Substitutions at the interface of an antibody Fv and an ArsR family regulator

The target was a DNA-binding transcriptional regulator of the ArsR family from Novosphingobium, or possibly one domain of it. Its site combined a helical surface, where hydrophobic side chains lay among charged ones, with a short loop and neighbouring strands.

Target sequence: MMEPADSAARPAACPSHDPLVSDLIEALRLLGHPLRFNLITQLAQGPVAVGDLAARNGVSLSIISQQLALLRKAGLVQGRREVKQVFYSLARPRMAEVALALAEMTRTEAALNDSAPARPC

Starting antibody Fv: VH: QVQLVQSGAEVKKPGASVKVSCKAFGYIFIVYAIHWVRQAPGQGLEWVGWILPFNGDTNYAQKFQGRVTMTRDTSISTAYMELSRLRSDDTAVYYCARNEPGYLELAIWGQGTMVTVSS VL: DIQMTQSPSSVSASVGDRVTIACRASESVSNYLNWYQQRPGKAPQLLIYAASNLQSGVPSRFSGSGSGTDFTLTINSLQPEDFATYYCQQVFSEPRTFGGGTKLEIK

Folding the sequences together gives this model.
Amino acid sequence: MMEPADSAARPAACPSHDPLVSDLIEALRLLGHPLRFNLITQLAQGPVAVGDLAARNGVSLSIISQQLALLRKAGLVQGRREVKQVFYSLARPRMAEVALALAEMTRTEAALNDSAPARPC
Amino acid sequence: QVQLVQSGAEVKKPGASVKVSCKAFGYIFIVYAIHWVRQAPGQGLEWVGWILPFNGDTNYAQKFQGRVTMTRDTSISTAYMELSRLRSDDTAVYYCARNEPGYLELAIWGQGTMVTVSS
Amino acid sequence: DIQMTQSPSSVSASVGDRVTIACRASESVSNYLNWYQQRPGKAPQLLIYAASNLQSGVPSRFSGSGSGTDFTLTINSLQPEDFATYYCQQVFSEPRTFGGGTKLEIK
């Protein structure tokens, strides 16, 4: 069965002007930081109090709060006050899937490179 | 299709150890934590712990601390649960299940592995 | 540890009946509460996640409600395949404790 021409749709508009592409690029930029990457993978396992996130990552509460604010502004995490603590959780669980899939791809690339002669930088 | 396939039934004597495997199919193994849940005959579900295959992080229920070890081999997409110093009340079906990020539901379960501990 | 208390431990009902199963947490778990169905000899299957969201493929006669410490699973118009054991599980914190289960039997 042939699909209608409209459902086969014209090529998408230029990505540099699409608000959804801009949001995606910002999310990817935020994931490209070691501490923020770790925060996303940790929050994929469930809600965590902000103090516990600081302890797990070995950094001050101030540093964690700053990083969480960046992630919250981008809509990647959300904060919720429960009794005496602020808990953070993922707002976009599929971004954790993306982050970990990229890590898997990087691990596979490193394994292949270890079996090949080292290249000079 | 997404599935988890577990190793076969085991019969063990008290004091021994058992290692149950859980092989993942149809998805990127490192992305999702694997939870282990057991069920003694005629009893309810009991959470044992989880492992995140990405980095090997684990979390165990206090009841099993010191006796359980969860590991994985990412090259064959397989998680393992080893329970040592077995006793008769460890007789149970042991399930692995995939944890979904966000709301942490266990949507994909293995078929279960019966472990029998008897003299 | 957060204790999960399910009630009743068993219930007898007829096809077509409406059944309500309760689950109470010893401290707030927000909406981090999941429900599972287990048929005899089978692995558990997810029904409801985040207290009230129906898993894909689960019939609309199942519904969940509640937040904090008190949760209910409701089955409208029971079907023969619904006679099983039902478990709640809190996933707010470790250990991710299950309720004791509710066995739903044919009257």

Residues are numbered sequentially along each chain, not by an antibody scheme; binder residues are marked heavy or light, and unmarked residues are the target's. All structures and effects on binding were computed, and are presumably reasonable estimates rather than measurements.

The first variant carried light R96->N in CDR-L3, where the arginine formed a hydrogen bond to the backbone of the target's Q45. The substitution was predicted to compromise affinity severely, and the starting design was kept. The complex could not be modelled reliably, but asparagine was probably too short to reach that backbone.

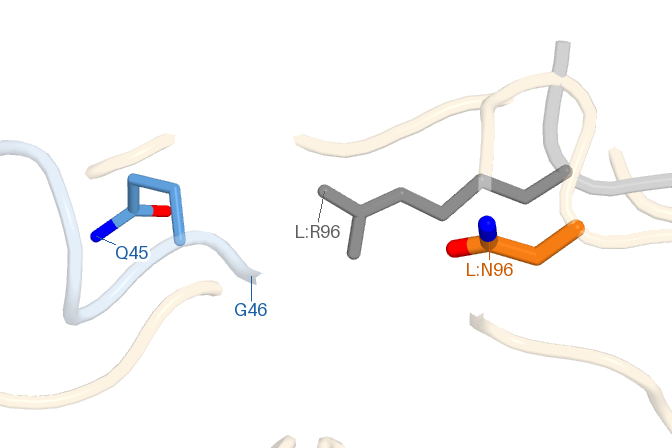
Light R96->N near the target's Q45 and G46, with the old side chain in gray, the new one in orange and target residues in blue. Dashes in these pictures mark polar contacts in a single prediction; the text follows the consensus of the predictions, so the two can differ.

Light S30->N altered a CDR-L1 serine that was hydrogen-bonded to R80, on a target strand. Carrying it, the binder was impaired in predicted binding relative to the starting design, so serine stayed. The new contacts were uncertain. Asparagine can also form hydrogen bonds, which suggested a problem of size or geometry.

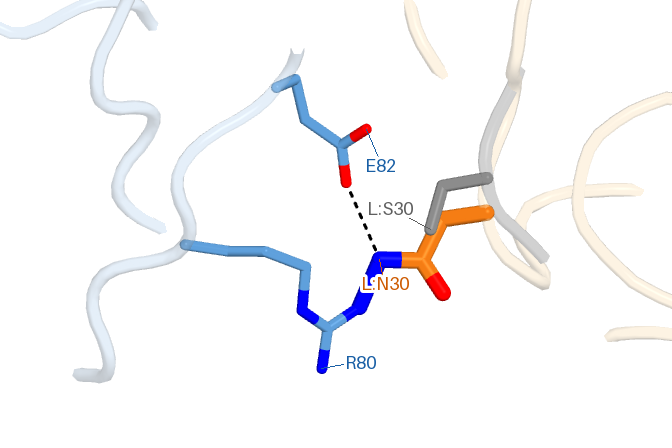
Light S30->N near the target's R80 and E82.

Light F92->Y added a hydroxyl to a CDR-L3 ring that rested against the target's P47 and F87. Here, modelled binding got worse, and the variant was set aside. No dependable structure emerged, although a polar group might have been costly to bury against these nonpolar partners.

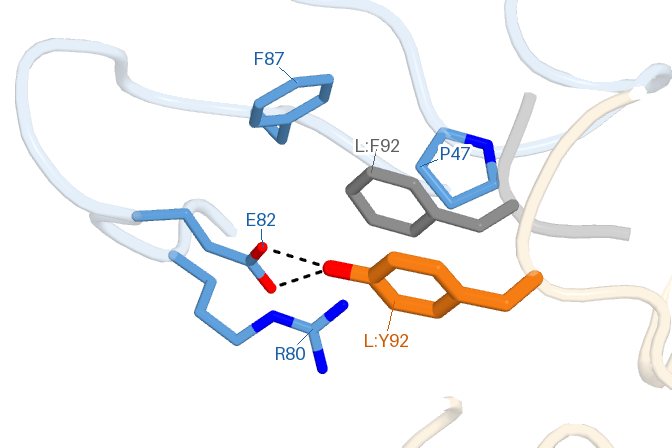
Light F92->Y near the target's P47, R80, E82 and F87.

Light V91->L lengthened the adjacent CDR-L3 residue, which only grazed P47. The predicted grip on the target loosened, and valine was retained. The binder's placement was uncertain, and so marginal an original contact did not explain the loss.

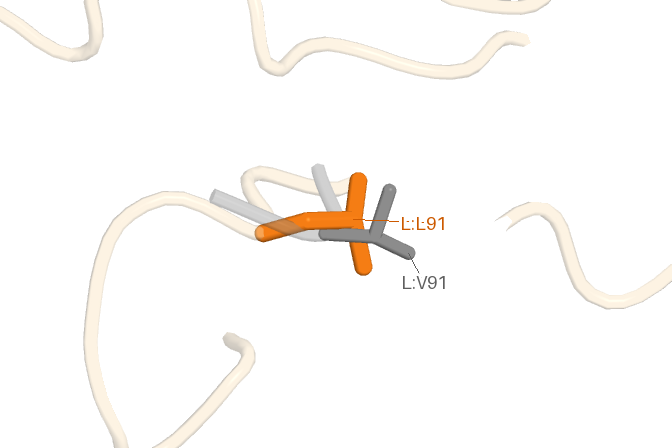
Light V91->L, with no target residue close enough to be drawn.

Light R96->S put a small polar residue in place of the arginine bonded to the Q45 backbone. This substitution sharply reduced predicted affinity and was discarded. Again no trustworthy arrangement was found, but the result agreed with the idea that a short side chain could not span the gap.

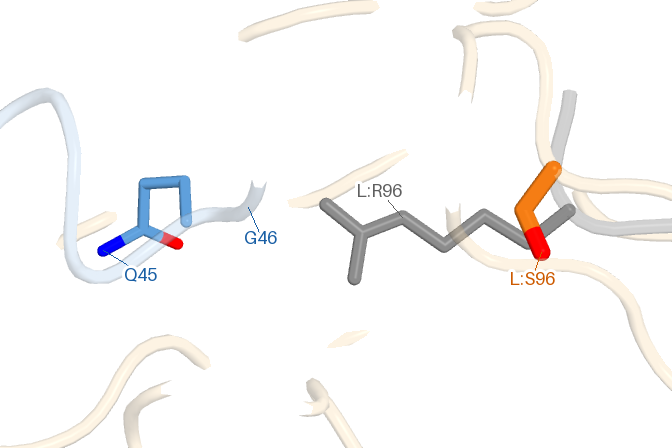
Light R96->S near the target's Q45 and G46.

Heavy V31->Y replaced a CDR-H1 valine that lay against E97 and L100 on a target helix. With tyrosine, the binder was expected to bind less well than the starting design, which remained the best design so far. The ring could not be placed with confidence, and it may have been too large for the space beside the helix.

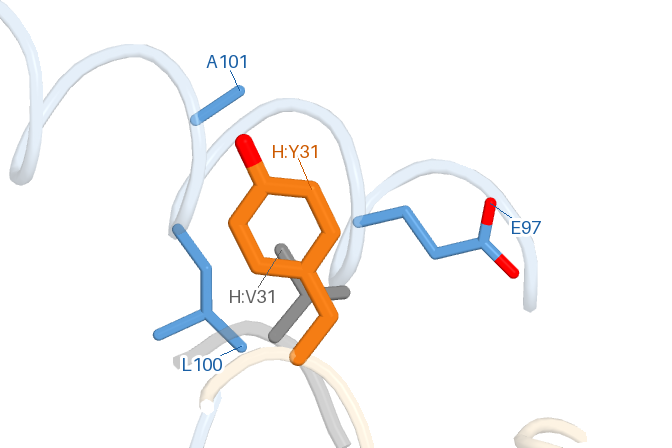
Heavy V31->Y near the target's E97, L100 and A101.

Heavy P101->I changed a CDR-H3 proline that touched the target's A44. In this case predicted binding got better, and the variant became the best design so far. Isoleucine kept the contact with A44 and also reached P93 and E97, while heavy I28 gained a contact with A101. The larger hydrophobic side chain probably filled space that proline had left open, though freeing the loop backbone from the proline ring may also have helped.

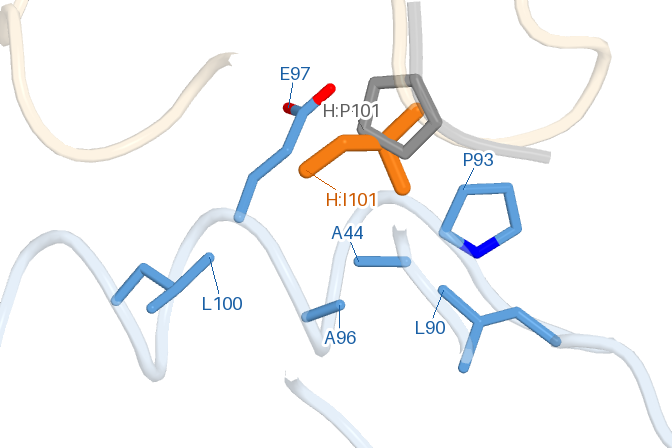
Heavy P101->I among target residues including A44, P93 and E97.

On that background, heavy V31->L replaced the valine, which now touched A101 as well as E97 and L100. The modelled grip loosened greatly, so valine stayed. The new contacts could not be established. Since tyrosine had also fared poorly, the likely lesson was that this position needed a compact side chain, and that hydrophobicity alone was insufficient.

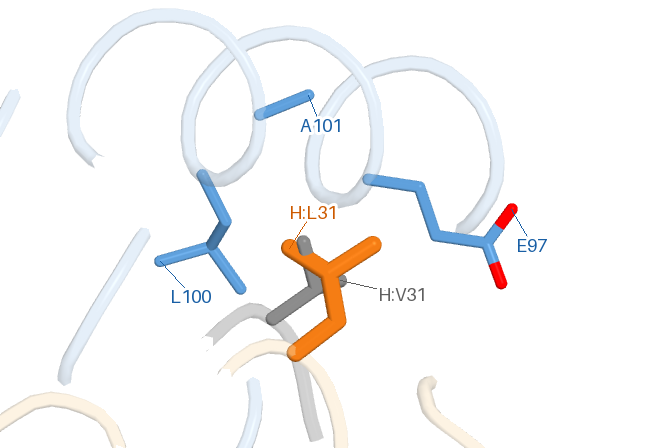
Heavy V31->L near the target's E97, L100 and A101.

Heavy L52->F introduced an aromatic ring in CDR-H2, where leucine contacted Q45. The substitution boosted predicted affinity greatly and joined heavy P101->I in the best design so far. Phenylalanine remained against Q45 and extended to L100. Its broad, flat ring presumably bridged the two helical residues and covered more of the target's hydrophobic surface.

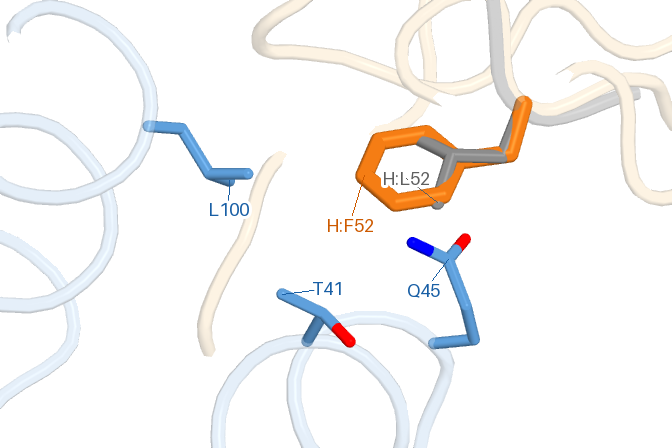
Heavy L52->F near the target's T41, Q45 and L100.

Heavy I30->P altered a CDR-H1 residue that by then touched L100 and E104. Carrying proline, the binder was improved in computed binding over the best design so far, and this substitution was also carried forward. Proline touched only E104, and heavy V31 lost its contact with E97, so the contacts did not explain the gain. One possibility was that proline, by restricting the backbone, held the loop in a suitable shape.

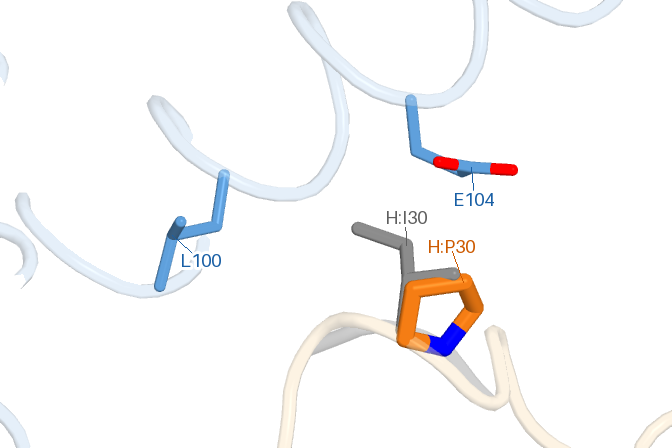
Heavy I30->P near the target's L100 and E104.

Light R96->L exchanged the arginine, still bonded to the Q45 backbone, for a hydrophobic residue. Predicted binding got worse, and arginine was kept. Leucine made no consistent contact with the target, although a hydrogen bond appeared between light Y32 and S89. Together with the asparagine and serine variants, this suggested that the position needed both length and a hydrogen bond donor.

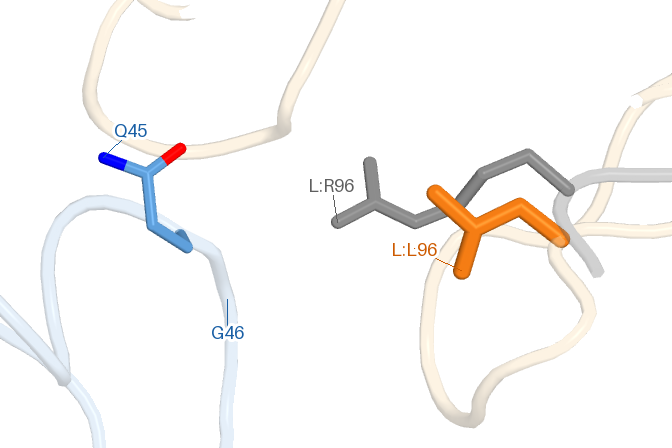
Light R96->L near the target's Q45 and G46.

Light S30->G removed the side chain of the serine bonded to R80. The predicted grip neither tightened nor loosened appreciably, and the substitution was not adopted. Glycine made only glancing contact with R80. The hydrogen bond therefore seemed to contribute little, and the earlier loss with asparagine, although on a different background, more plausibly reflected a poor fit of the larger residue.

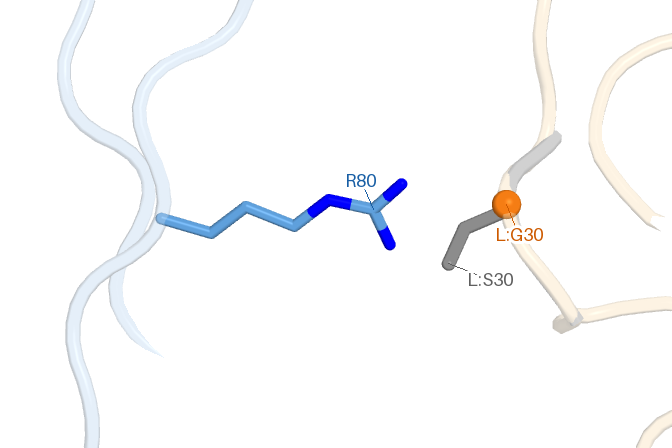
Light S30->G near the target's R80.

Heavy I101->Y enlarged the CDR-H3 residue that lay against A44, P93 and E97. The substitution left predicted affinity about the same, so isoleucine remained. Tyrosine kept those partners and added A96 and L100, heavy F54 gained a contact with E104, and heavy E100 no longer sat near the similarly charged E97. However, heavy I28 lost its contact with A101. These changes may have offset one another, and wider contact did not in itself bring an advantage.

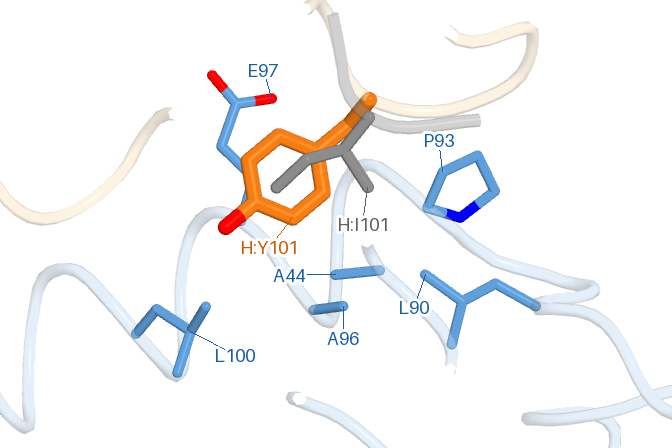
Heavy I101->Y among target residues including A44, P93, A96, E97 and L100.

Heavy F54->Q replaced a CDR-H2 phenylalanine that nestled against F37, L100, A103 and R107 and made a backbone hydrogen bond to R107. Carrying glutamine, the binder was severely impaired in predicted binding relative to the best design so far, and the variant was rejected. Glutamine touched only R107, while heavy W50 lost contact with Q45 and heavy F52 with L100. The ring had probably anchored CDR-H2 in a hydrophobic patch that a flexible, polar side chain could not fill.

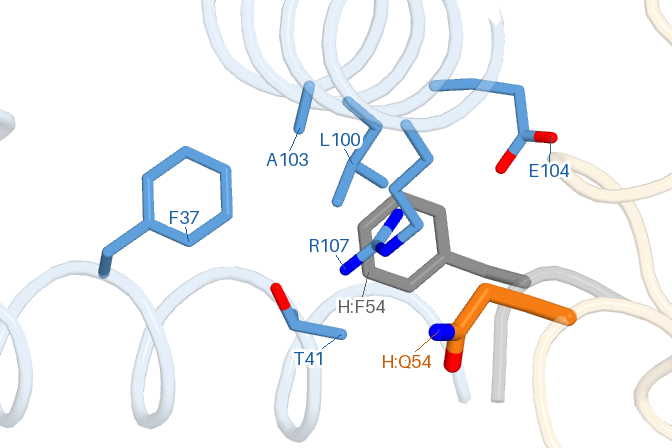
Heavy F54->Q among target residues including F37, L100, A103 and R107.

The best design overall combined heavy P101->I, heavy L52->F and heavy I30->P with an unchanged light chain. It was predicted to bind far better than the starting design, and its interface was modelled with confidence.

Final sequence: VH: QVQLVQSGAEVKKPGASVKVSCKAFGYIFPVYAIHWVRQAPGQGLEWVGWIFPFNGDTNYAQKFQGRVTMTRDTSISTAYMELSRLRSDDTAVYYCARNEIGYLELAIWGQGTMVTVSS VL: DIQMTQSPSSVSASVGDRVTIACRASESVSNYLNWYQQRPGKAPQLLIYAASNLQSGVPSRFSGSGSGTDFTLTINSLQPEDFATYYCQQVFSEPRTFGGGTKLEIK

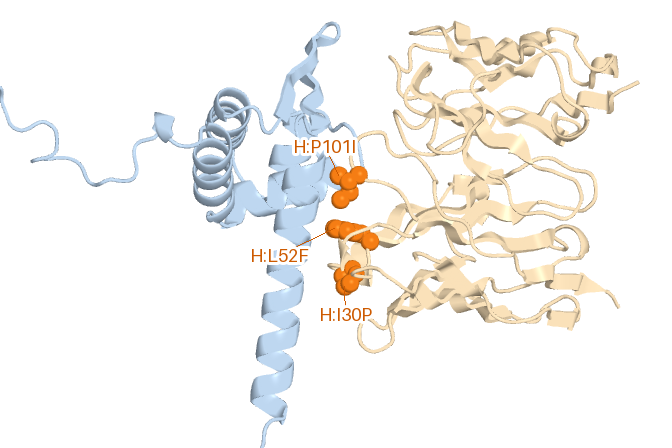
The whole final complex, with the target in pale blue, the binder in pale orange and the side chains that differ from the start as orange spheres.

Taken together, the predictions favored a heavy chain that covered the helical surface around the target's L100 with well-fitted hydrophobic side chains. They preferred phenylalanine at heavy 54, against F37, L100 and A103, and at heavy 52, between Q45 and L100. Heavy 101 suited a substantial side chain reaching A44, P93 and E97, with isoleucine and tyrosine serving about equally. In CDR-H1, they favored proline at heavy 30 and a compact valine at heavy 31. Heavy Y32, heavy W50 and heavy L104 also lined the interface, but were not varied.

On the light chain, the predictions favored arginine at light 96 to reach the Q45 backbone, phenylalanine at light 92 against P47 and F87, and a small residue, serine or glycine, at light 30. They argued against enlarging heavy V31, light V91 or light S30, adding polarity at heavy F54 or light F92, and replacing light R96 with a shorter, uncharged side chain.